The binder covered a largely nonpolar surface of the UPF0102 protein EDD28_3362 from Actinomycetes, formed by several strands and the loops beside them. An 84-residue minibinder, it laid its first helix across this surface and paired its fourth strand with the exposed edge of a target strand.

Target sequence: MAAKDTLGRRGEDLAVAWAQEQGWSVLARNWRGERGEIDVVARDGDCLVVLEVKTRSSMVLGGPLAAVTPRKLARLRLLTGEWLARADEAGSSEAQGTGGRARGRGGGPSDVRIDVLGILWPDGSEPRLVHVRGAG

Starting binder: LSELLYIYMLLAEYAPTSPRLFRAALEYLRETLREMGKRMVQRYRPEDGTTFIRVYDEDGRVVQRITITAKGTVNVDILRPRRR

Folding the sequences together gives this model.
């Protein structure tokens, strides 16, 4: 397994822990839709949060960084709609009424937000976090 | 946002490691925002080394608030424009 795949997995684990520390309820991770994947789906109170996670071990001098482009944000908006549609359907996702979902009576989140969590995590060092709230 | 995210990550890297590069990253942020028609105002809290930034649009509305700790944690609130 490539080292970058391991770093991404560690970053996503940290993102879930971080989201829980913010008081968010994590509803899904690595949720697969028709046109891609959402790294973390959560609720911040009544707000549905789609969280994109970007993890790096270092900043490359003069090199490009993985970015959240307008195209990626548009894709995340489409995936958000897809998640919401599936949440209304029986038998599809963790958001469905498996005993923990109260929205079978017509409820849904009152707001939707796309956030980005950037994680800078050098080998042997504490991670440093960049949280962009409301990116999309 | 891609360009701004890159700069936020530079700020996170340099805040604990290089005051000189941190200041350069702040100037890069200022210039990038200026090209977008936005102004930034920064304030430093010496008690814990935290930098606060407010970003204003051309109408004088706050459109971002940024907090950067000395340890390299960066929080950005992007504020939605109000309906007209």
């Amino acid at each position: 397994m490539a080292a970058k795949d391991t770093l991404g997995r560690r970053g996503e684990d940290l993102a879930v822990a971080w989201a829980q520390e913010q008081g968010w309820s994590v509803l899904a991770r690595n949720w697969r839709g028709e046109r891609g994947e959402i790294d973390v789906v959560a609720r911040d109170g009544d707000c549905l949060v789609v969280l994109e996670v970007k993890t790096r071990s270092s900043m490359v001098l003069g090199g490009p960084l993985a970015a959240v482009t307008p195209r990626k944000l548009a894709r995340l908006r489409l995936l958000t709609g897809e998640w919401l549609a599936r949440a209304d359907e029986a038998g599809s996702s963790e958001a469905q009424g498996t005993g923990g979902r109260a929205r079978g009576r017509g409820g849904g989140p009152s707001d939707v937000r796309i956030d980005v969590l950037g994680i800078l995590w050098p080998d042997g060092s504490e991670p440093r976090l960049v949280h962009v709230r409301g990116a999309g | 946002l891609s360009e701004l995210l890159y700069i936020y990550m530079l700020l996170a890297e340099y805040a604990p490691t290089s005051p000189r590069l941190f200041r350069a990253a702040l100037e890069y942020l200022r210039e990038t925002l200026r090209e977008m028609g936005k102004r930034m105002v920064q304030r430093y809290r010496p008690e814990d080394g935290t930098t606060f930034i407010r970003v204003y649009d051309e109408d004088g509305r706050v459109v971002q608030r940024i907090t950067i700790t000395a340890k390299g944690t960066v929080n950005v609130d992007i504020l939605r424009p109000r309906r007209r």

All structures here were computed, and each verdict on binding came from assessing a modelled interface, with nothing measured. Each mutant was built on, and compared with, the best design up to that point, called the baseline.

## Mutant 1: positions 9, 72 and 76

The binder changed from M to I at position 9, G to D at 72 and V to Y at 76. M9 had rested on target M59, L65, G118 and V130, while G72 grazed target R128 and L129. V76 had made backbone hydrogen bonds with target H131 and R133 and lain against V132.

Predicted affinity fell sharply, and the baseline stayed. The model could not place this mutant reliably, so no single mutation could be blamed.

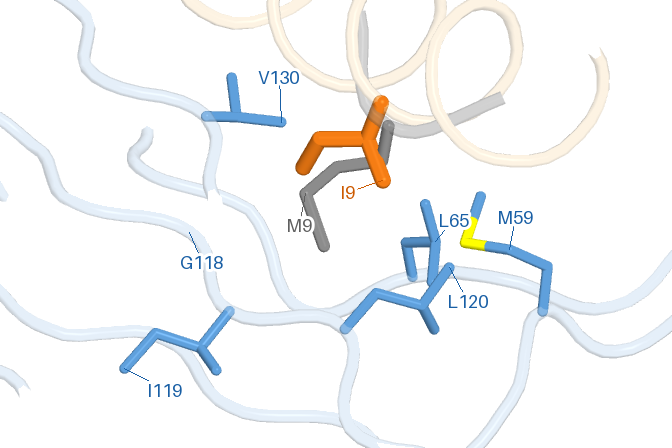
M to I at position 9, overlaid on the earlier design's pose near target M59, L65 and V130, with the old side chain gray, the new one orange and target residues blue. These views use one predicted model apiece and draw its polar contacts as dashes; a bond that most other predictions lack is treated as absent in the text.

## Mutant 2: positions 2, 12 and 74

This mutant combined S to I at position 2, A to E at 12 and V to E at 74. S2 had hydrogen-bonded to the target backbone at V68 and T69, and A12 had brushed target R128 and V130. V74 had paired with target L129 and H131 and leaned on V130.

The calculation strongly disfavored it, and it was dropped. No dependable binding mode emerged. Two carboxylates near the nonpolar target V130 may have been costly, though neither was tested alone.

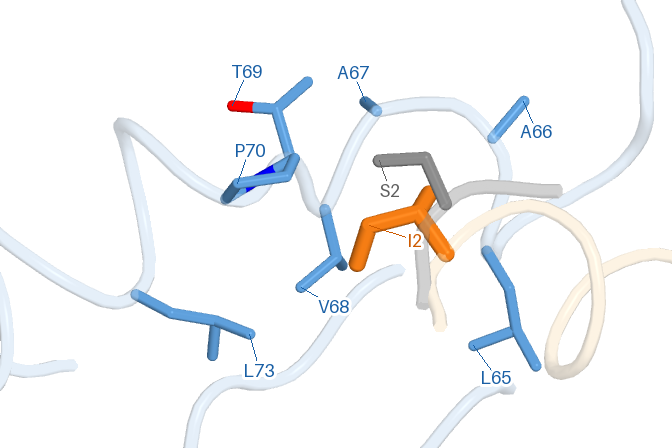
S to I at position 2, near target V68, T69 and P70.

## Mutant 3: position 6

The sole mutation was Y to M at position 6, in the first helix, where the ring had lain against target M59 and L65.

The modelled interaction got stronger, making this the baseline. M6 touched target G62, and binder M9 reached target P64, while binder L5 and Y8 lost contact with target V116 and V130, respectively. A flexible side chain may have let the helix settle toward the target loop, though this exchange of contacts did not clearly explain the gain.

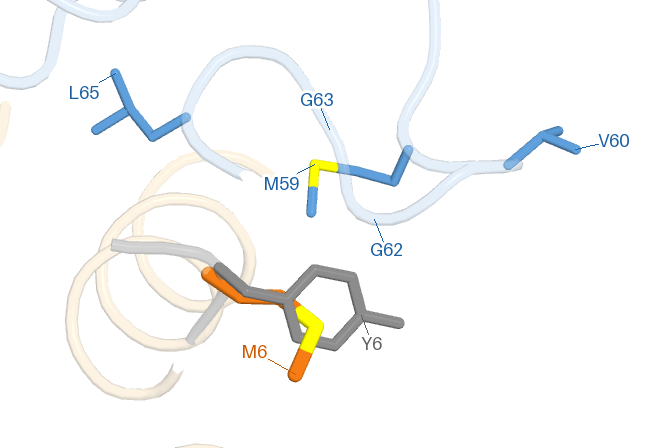
Y to M at position 6, beside target M59, G62 and L65.

## Mutant 4: positions 2 and 76

Here S to I at position 2 accompanied V to F at 76. The serine had hydrogen-bonded to the backbone of target V68; the valine had paired with target H131 and R133 and touched V132.

By the model, this mutant was far less likely to bind, and it was discarded. Its placement on the target was uncertain. An aromatic ring at 76 may have crowded the paired strands, but the isoleucine could also have been responsible.

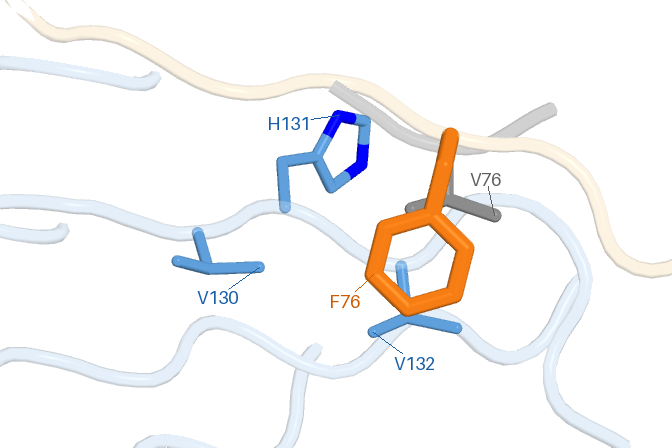
V to F at position 76, beside target V130, H131 and V132.

## Mutant 5: positions 8, 77 and 78

The mutations were Y to F at position 8, D to K at 77 and I to L at 78. Y8 had contacted target V132, and D77 had lightly touched target R133. I78 had covered target V132 and G134 and paired with the backbone of R133.

A large predicted loss left the baseline unchanged. F8 and L78 kept their predecessors' contacts, but K77 put a positive charge close to target R133. Repulsion was a plausible cause, although subtler effects of the other two mutations remained possible.

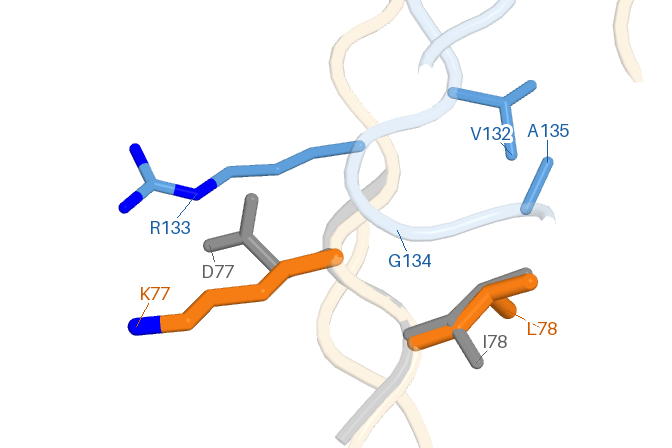
I to L at position 78 and D to K at 77, along target V132, R133 and G134.

## Mutant 6: positions 10, 13 and 80

The binder went from L to I at position 10, E to Y at 13 and R to A at 80. L10 and E13 had both touched target M59, with E13 also meeting L120 and making a backbone hydrogen bond to R128. R80, in a loop, had skimmed target G134 and G136.

The modelled interaction got weaker, so none was kept. I10 and Y13 preserved the packing, but the bond to R128 disappeared, and A80 had no lasting partner. Removing an acid near that target arginine may have contributed.

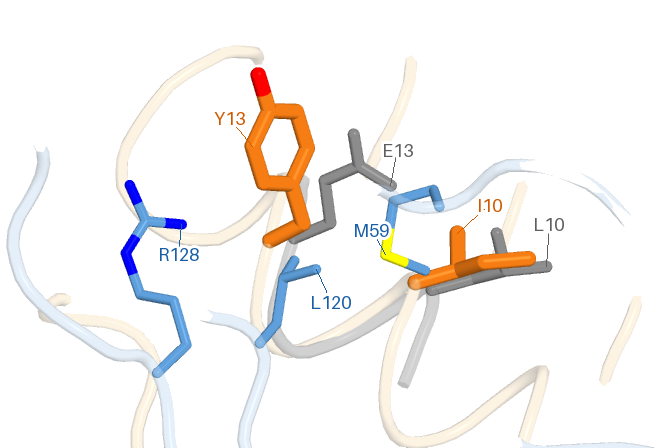
E to Y at position 13 and L to I at 10, near target M59, L120 and R128.

## Mutant 7: position 12

A to I at position 12 enlarged a helix residue that had only brushed target R128 and V130.

Predicted affinity dropped steeply, and alanine stayed. I12 contacted target L120, R128 and V130 and made a backbone hydrogen bond to R128, but binder M9 lost target G118. The added bulk probably disturbed the seating of the helix, despite the new contacts.

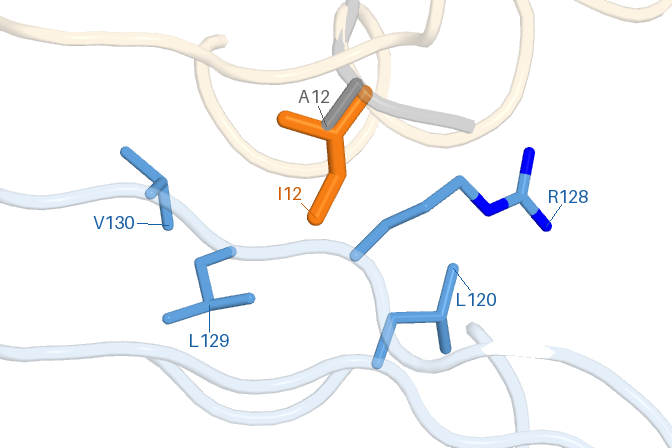
A to I at position 12, facing target L120, R128 and V130.

## Mutant 8: position 21

L to K at position 21 altered the second helix, at a site with no persistent target contact.

The calculation favored this mutant, which became the baseline. K21 also stayed clear of the target. Binder L5 regained target V116 and Y8 regained target V130, while M9 lost target P64. The benefit was presumably indirect, perhaps through a change in how the binder's helices sat together.

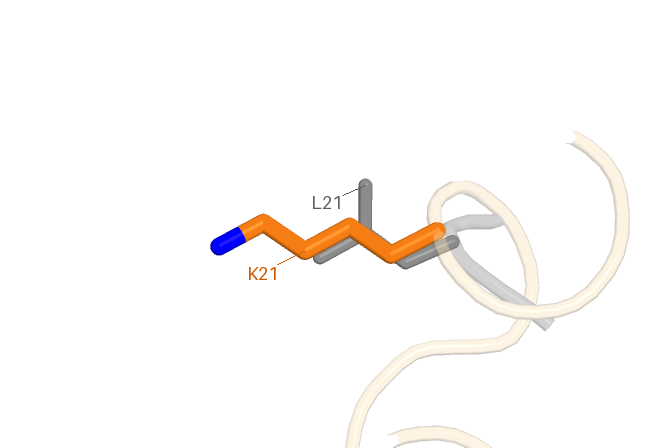
L to K at position 21, with no target residue near enough to draw.

## Mutant 9: positions 6, 73 and 75

M to Y at position 6 restored the original residue, alongside T to N at 73 and N to Q at 75 in the fourth strand. All had made only glancing contacts: M6 with target M59 and L65, T73 with target L129, and N75 with target H131.

The result was a predicted gain, and all three were carried forward. Y6 rested on target M59, N73 hydrogen-bonded to the backbone of target L129, and Q75 both hydrogen-bonded to and lay against target H131. Binder A12 also gained a backbone hydrogen bond to target R128. The amides plausibly reinforced the strand pairing, especially as tyrosine had earlier fared worse than methionine, but their effects were not isolated.

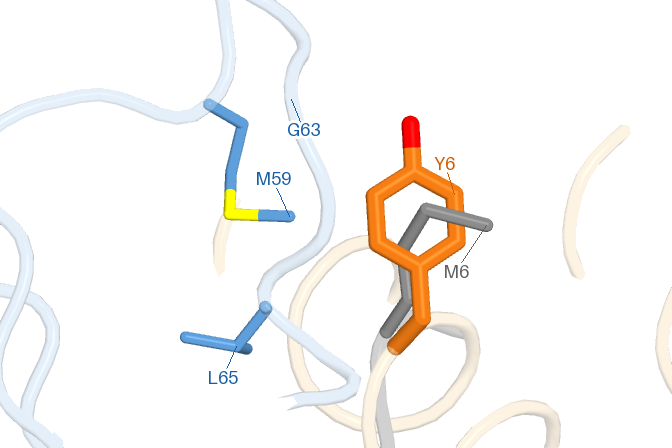
M to Y at position 6, near target M59, G63 and L65.

## Mutant 10: position 80

R to E at position 80 reversed the charge of a loop residue that, in this baseline, formed a salt bridge with target D111.

Predicted affinity hardly moved, and arginine was retained. E80 found no regular partner, while binder Y6 picked up target G63. The salt bridge apparently contributed little, as is common for exposed ion pairs on flexible loops.

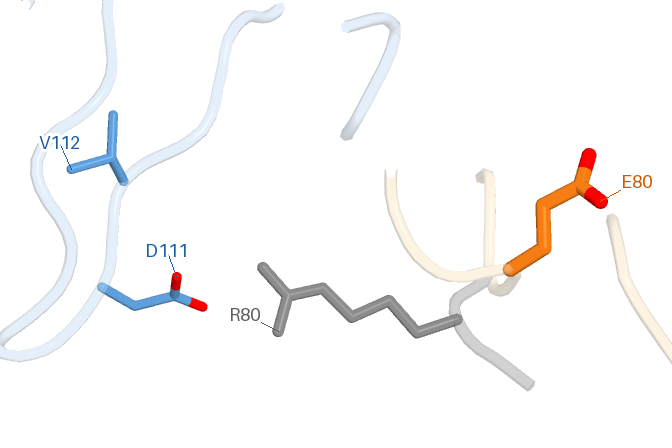
R to E at position 80, near target D111 and V112.

## Mutant 11: position 1

At the binder's amino terminus, L to F at position 1 replaced a side chain that had rested on target L73.

The modelled interaction was about as strong as before, so the baseline stood. F1 merely grazed target V68, and binder M9 lost target L65. The terminal contact seemed to bear little load.

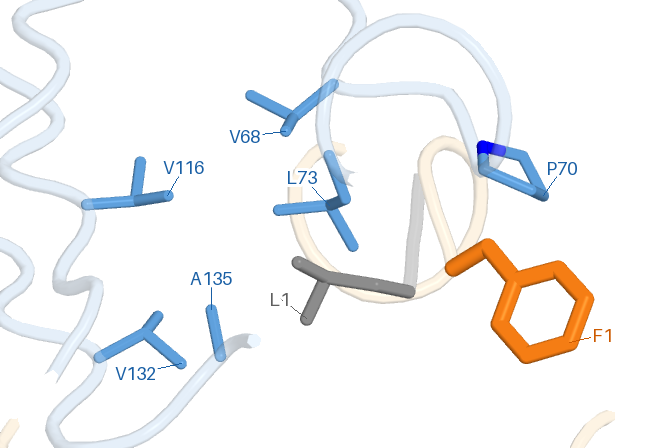
L to F at position 1, near target V68, P70 and L73.

## Mutant 12: position 12

The mutation was A to Y at position 12, where alanine had been making a backbone hydrogen bond to target R128.

This mutant was heavily disfavored by the calculation and set aside. Y12 kept that bond, spread over target M59, L120, R128, L129 and V130, and hydrogen-bonded to the backbone of L120 and R128. Binder M9 reached target G63 and P64, but S2, L5 and Y6 lost contacts with target V68, V116 and M59, respectively. As with isoleucine, a larger residue seemed to win local contacts by displacing the rest of the helix.

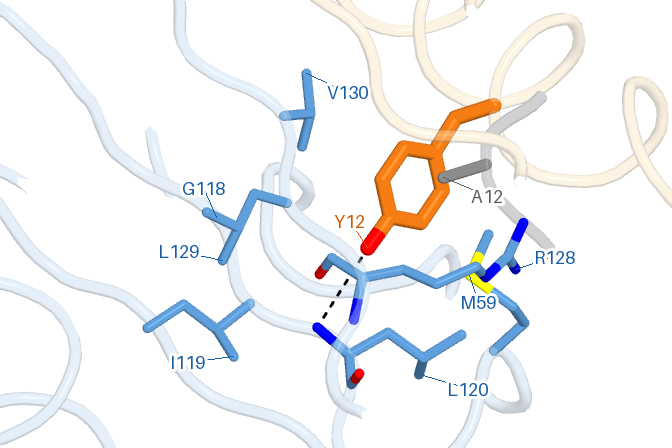
A to Y at position 12, among target M59, L120, R128 and V130.

## Mutant 13: positions 9 and 13

M to I at position 9 came with E to K at 13. M9 had spanned target M59, L65, G118, I119, L120 and V130. E13 had touched target M59 and L120 and made a backbone hydrogen bond to R128.

Predicted affinity fell, and neither was adopted. I9 retained only M59, L65 and V130; K13 kept L120 and the hydrogen bond but lost M59. Binder L5 also left target V116, and A12 lost its bond to target R128. Isoleucine's shorter reach, lysine's charge near R128, or both could have accounted for the loss.

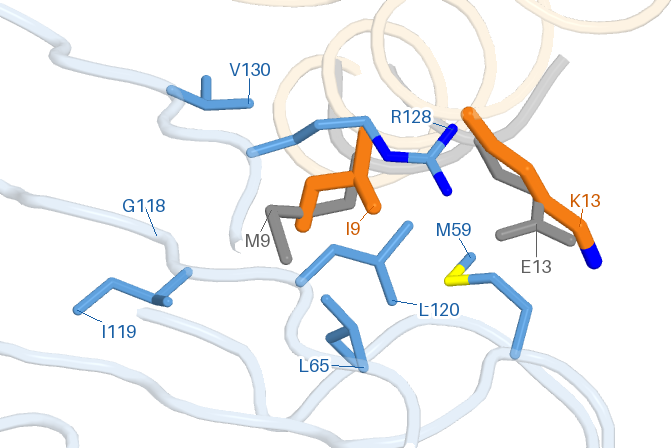
M to I at position 9 and E to K at 13, near target M59, L120, R128 and V130.

## Mutant 14: positions 6 and 74

This mutant paired Y to W at position 6 with V to L at 74. Y6 had lain on target M59, while V74 had touched target V130 and paired with L129 and H131.

The model saw neither a clear gain nor a clear loss, and the baseline remained. W6 added target L65, and L74 reproduced valine's contacts. Both sites appeared to accommodate somewhat larger hydrophobic residues.

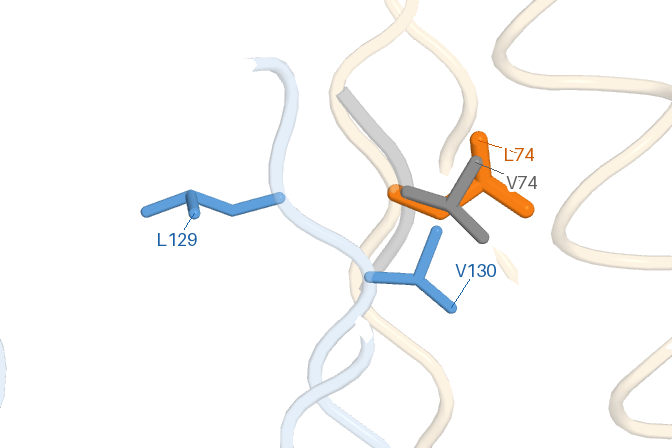
V to L at position 74, beside target L129 and V130.

## Mutant 15: position 76

V to D at position 76 placed a charge where valine had touched target V132 and paired with H131 and R133.

Predicted affinity was essentially unchanged, so valine stayed. D76 preserved all those contacts, although binder M9 lost target L65. Backbone pairing probably mattered more here than hydrophobicity, and the earlier aromatic mutants were consistent with a limit on size.

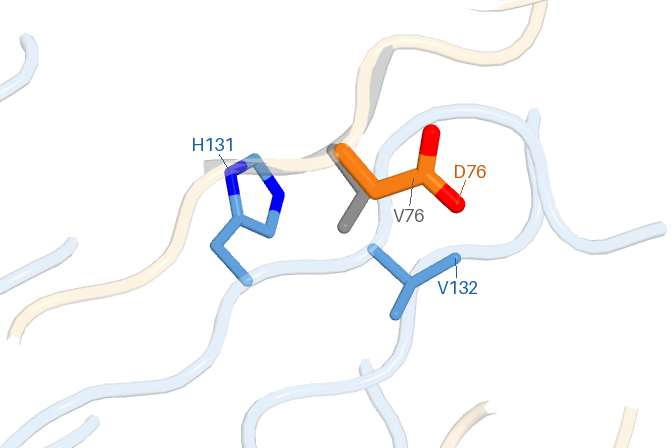
V to D at position 76, beside target H131 and V132.

## Mutant 16: positions 2 and 28

The mutations were S to V at position 2 and Y to R at 28. S2 had touched target A66 and hydrogen-bonded to the backbone of A66, V68 and T69. Y28, in the second helix, had no sustained target contact.

Predicted affinity rose, giving a new baseline. V2 only skimmed target V68, T69 and P70, and R28 remained away from the interface. Binder L5 exchanged target V116 for V132, Y6 gained target G62, M9 exchanged target G118 for P64, and Y8 lost target V130. The serine's bonds appeared dispensable, but the contacts did not reveal which mutation helped.

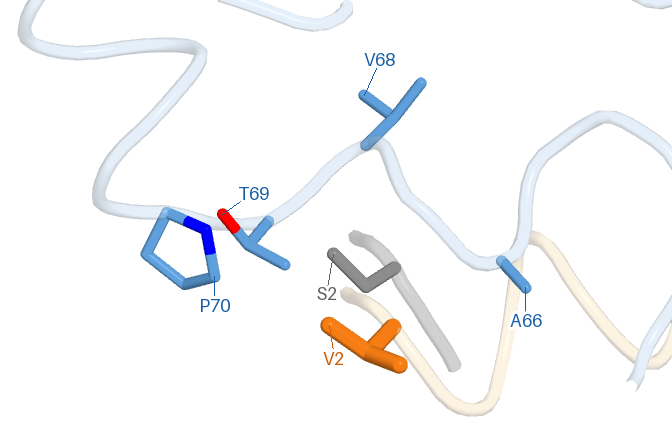
S to V at position 2, near target A66, V68, T69 and P70.

## Mutant 17: position 74

V to L at position 74 was tested alone. Valine had again been leaning on target V130 and pairing with L129 and H131.

The calculation had no real preference, and the baseline was kept. L74 maintained the same contacts, and binder M9 regained target G118. Either aliphatic side chain seemed sufficient to cover V130.

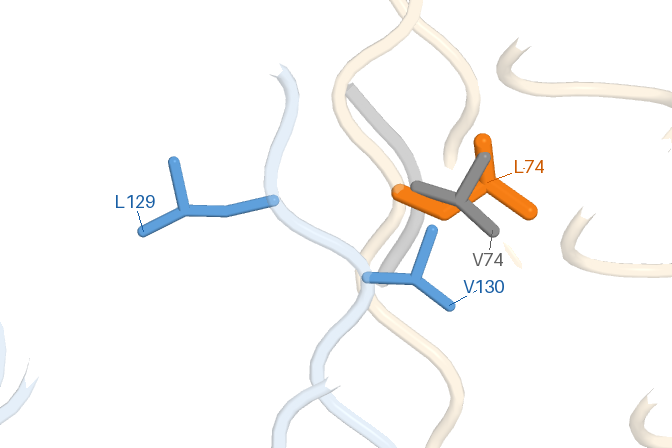
V to L at position 74, against target L129 and V130.

## The resulting design and the target's preferences

The best design overall was mutant 16, with a confidently modelled interface and a large predicted gain over the start. It carried S to V at position 2, L to K at 21, Y to R at 28, T to N at 73 and N to Q at 75.

Final binder: LVELLYIYMLLAEYAPTSPRKFRAALERLRETLREMGKRMVQRYRPEDGTTFIRVYDEDGRVVQRITITAKGNVQVDILRPRRR

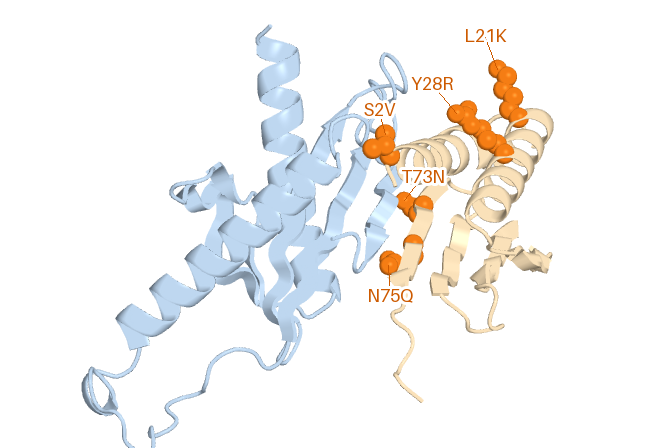
The final complex, with the target pale blue, the binder pale orange and side chains differing from the start as orange spheres.

The predictions favored a helix with hydrophobic residues at binder positions 5, 6, 8, 9 and 10, covering target M59, L65, V130 and V132. They favored a long, flexible methionine at 9, a small alanine at 12 and glutamate at 13, which finally formed a salt bridge with target R128. The evidence at 9 and 13 came only from combined mutations.

Along the target's strand edge, the favored designs paired binder positions 74, 76 and 78 with the backbone of L129, H131 and R133. Valine or leucine suited 74, a compact residue 76, and isoleucine was retained at 78, with hydrogen-bonding amides at 73 and 75. Positions 1 and 80 were tolerant, and basic residues away from the interface, at 21 and 28, accompanied predicted gains.

The clearest thing to avoid, by the calculation, was bulk at binder position 12, however many contacts it added. Aromatic rings at 76, isoleucine at 2 or 9, glutamate at 74 and positive charges near target R128 or R133 were also suspect, though each appeared only alongside other mutations.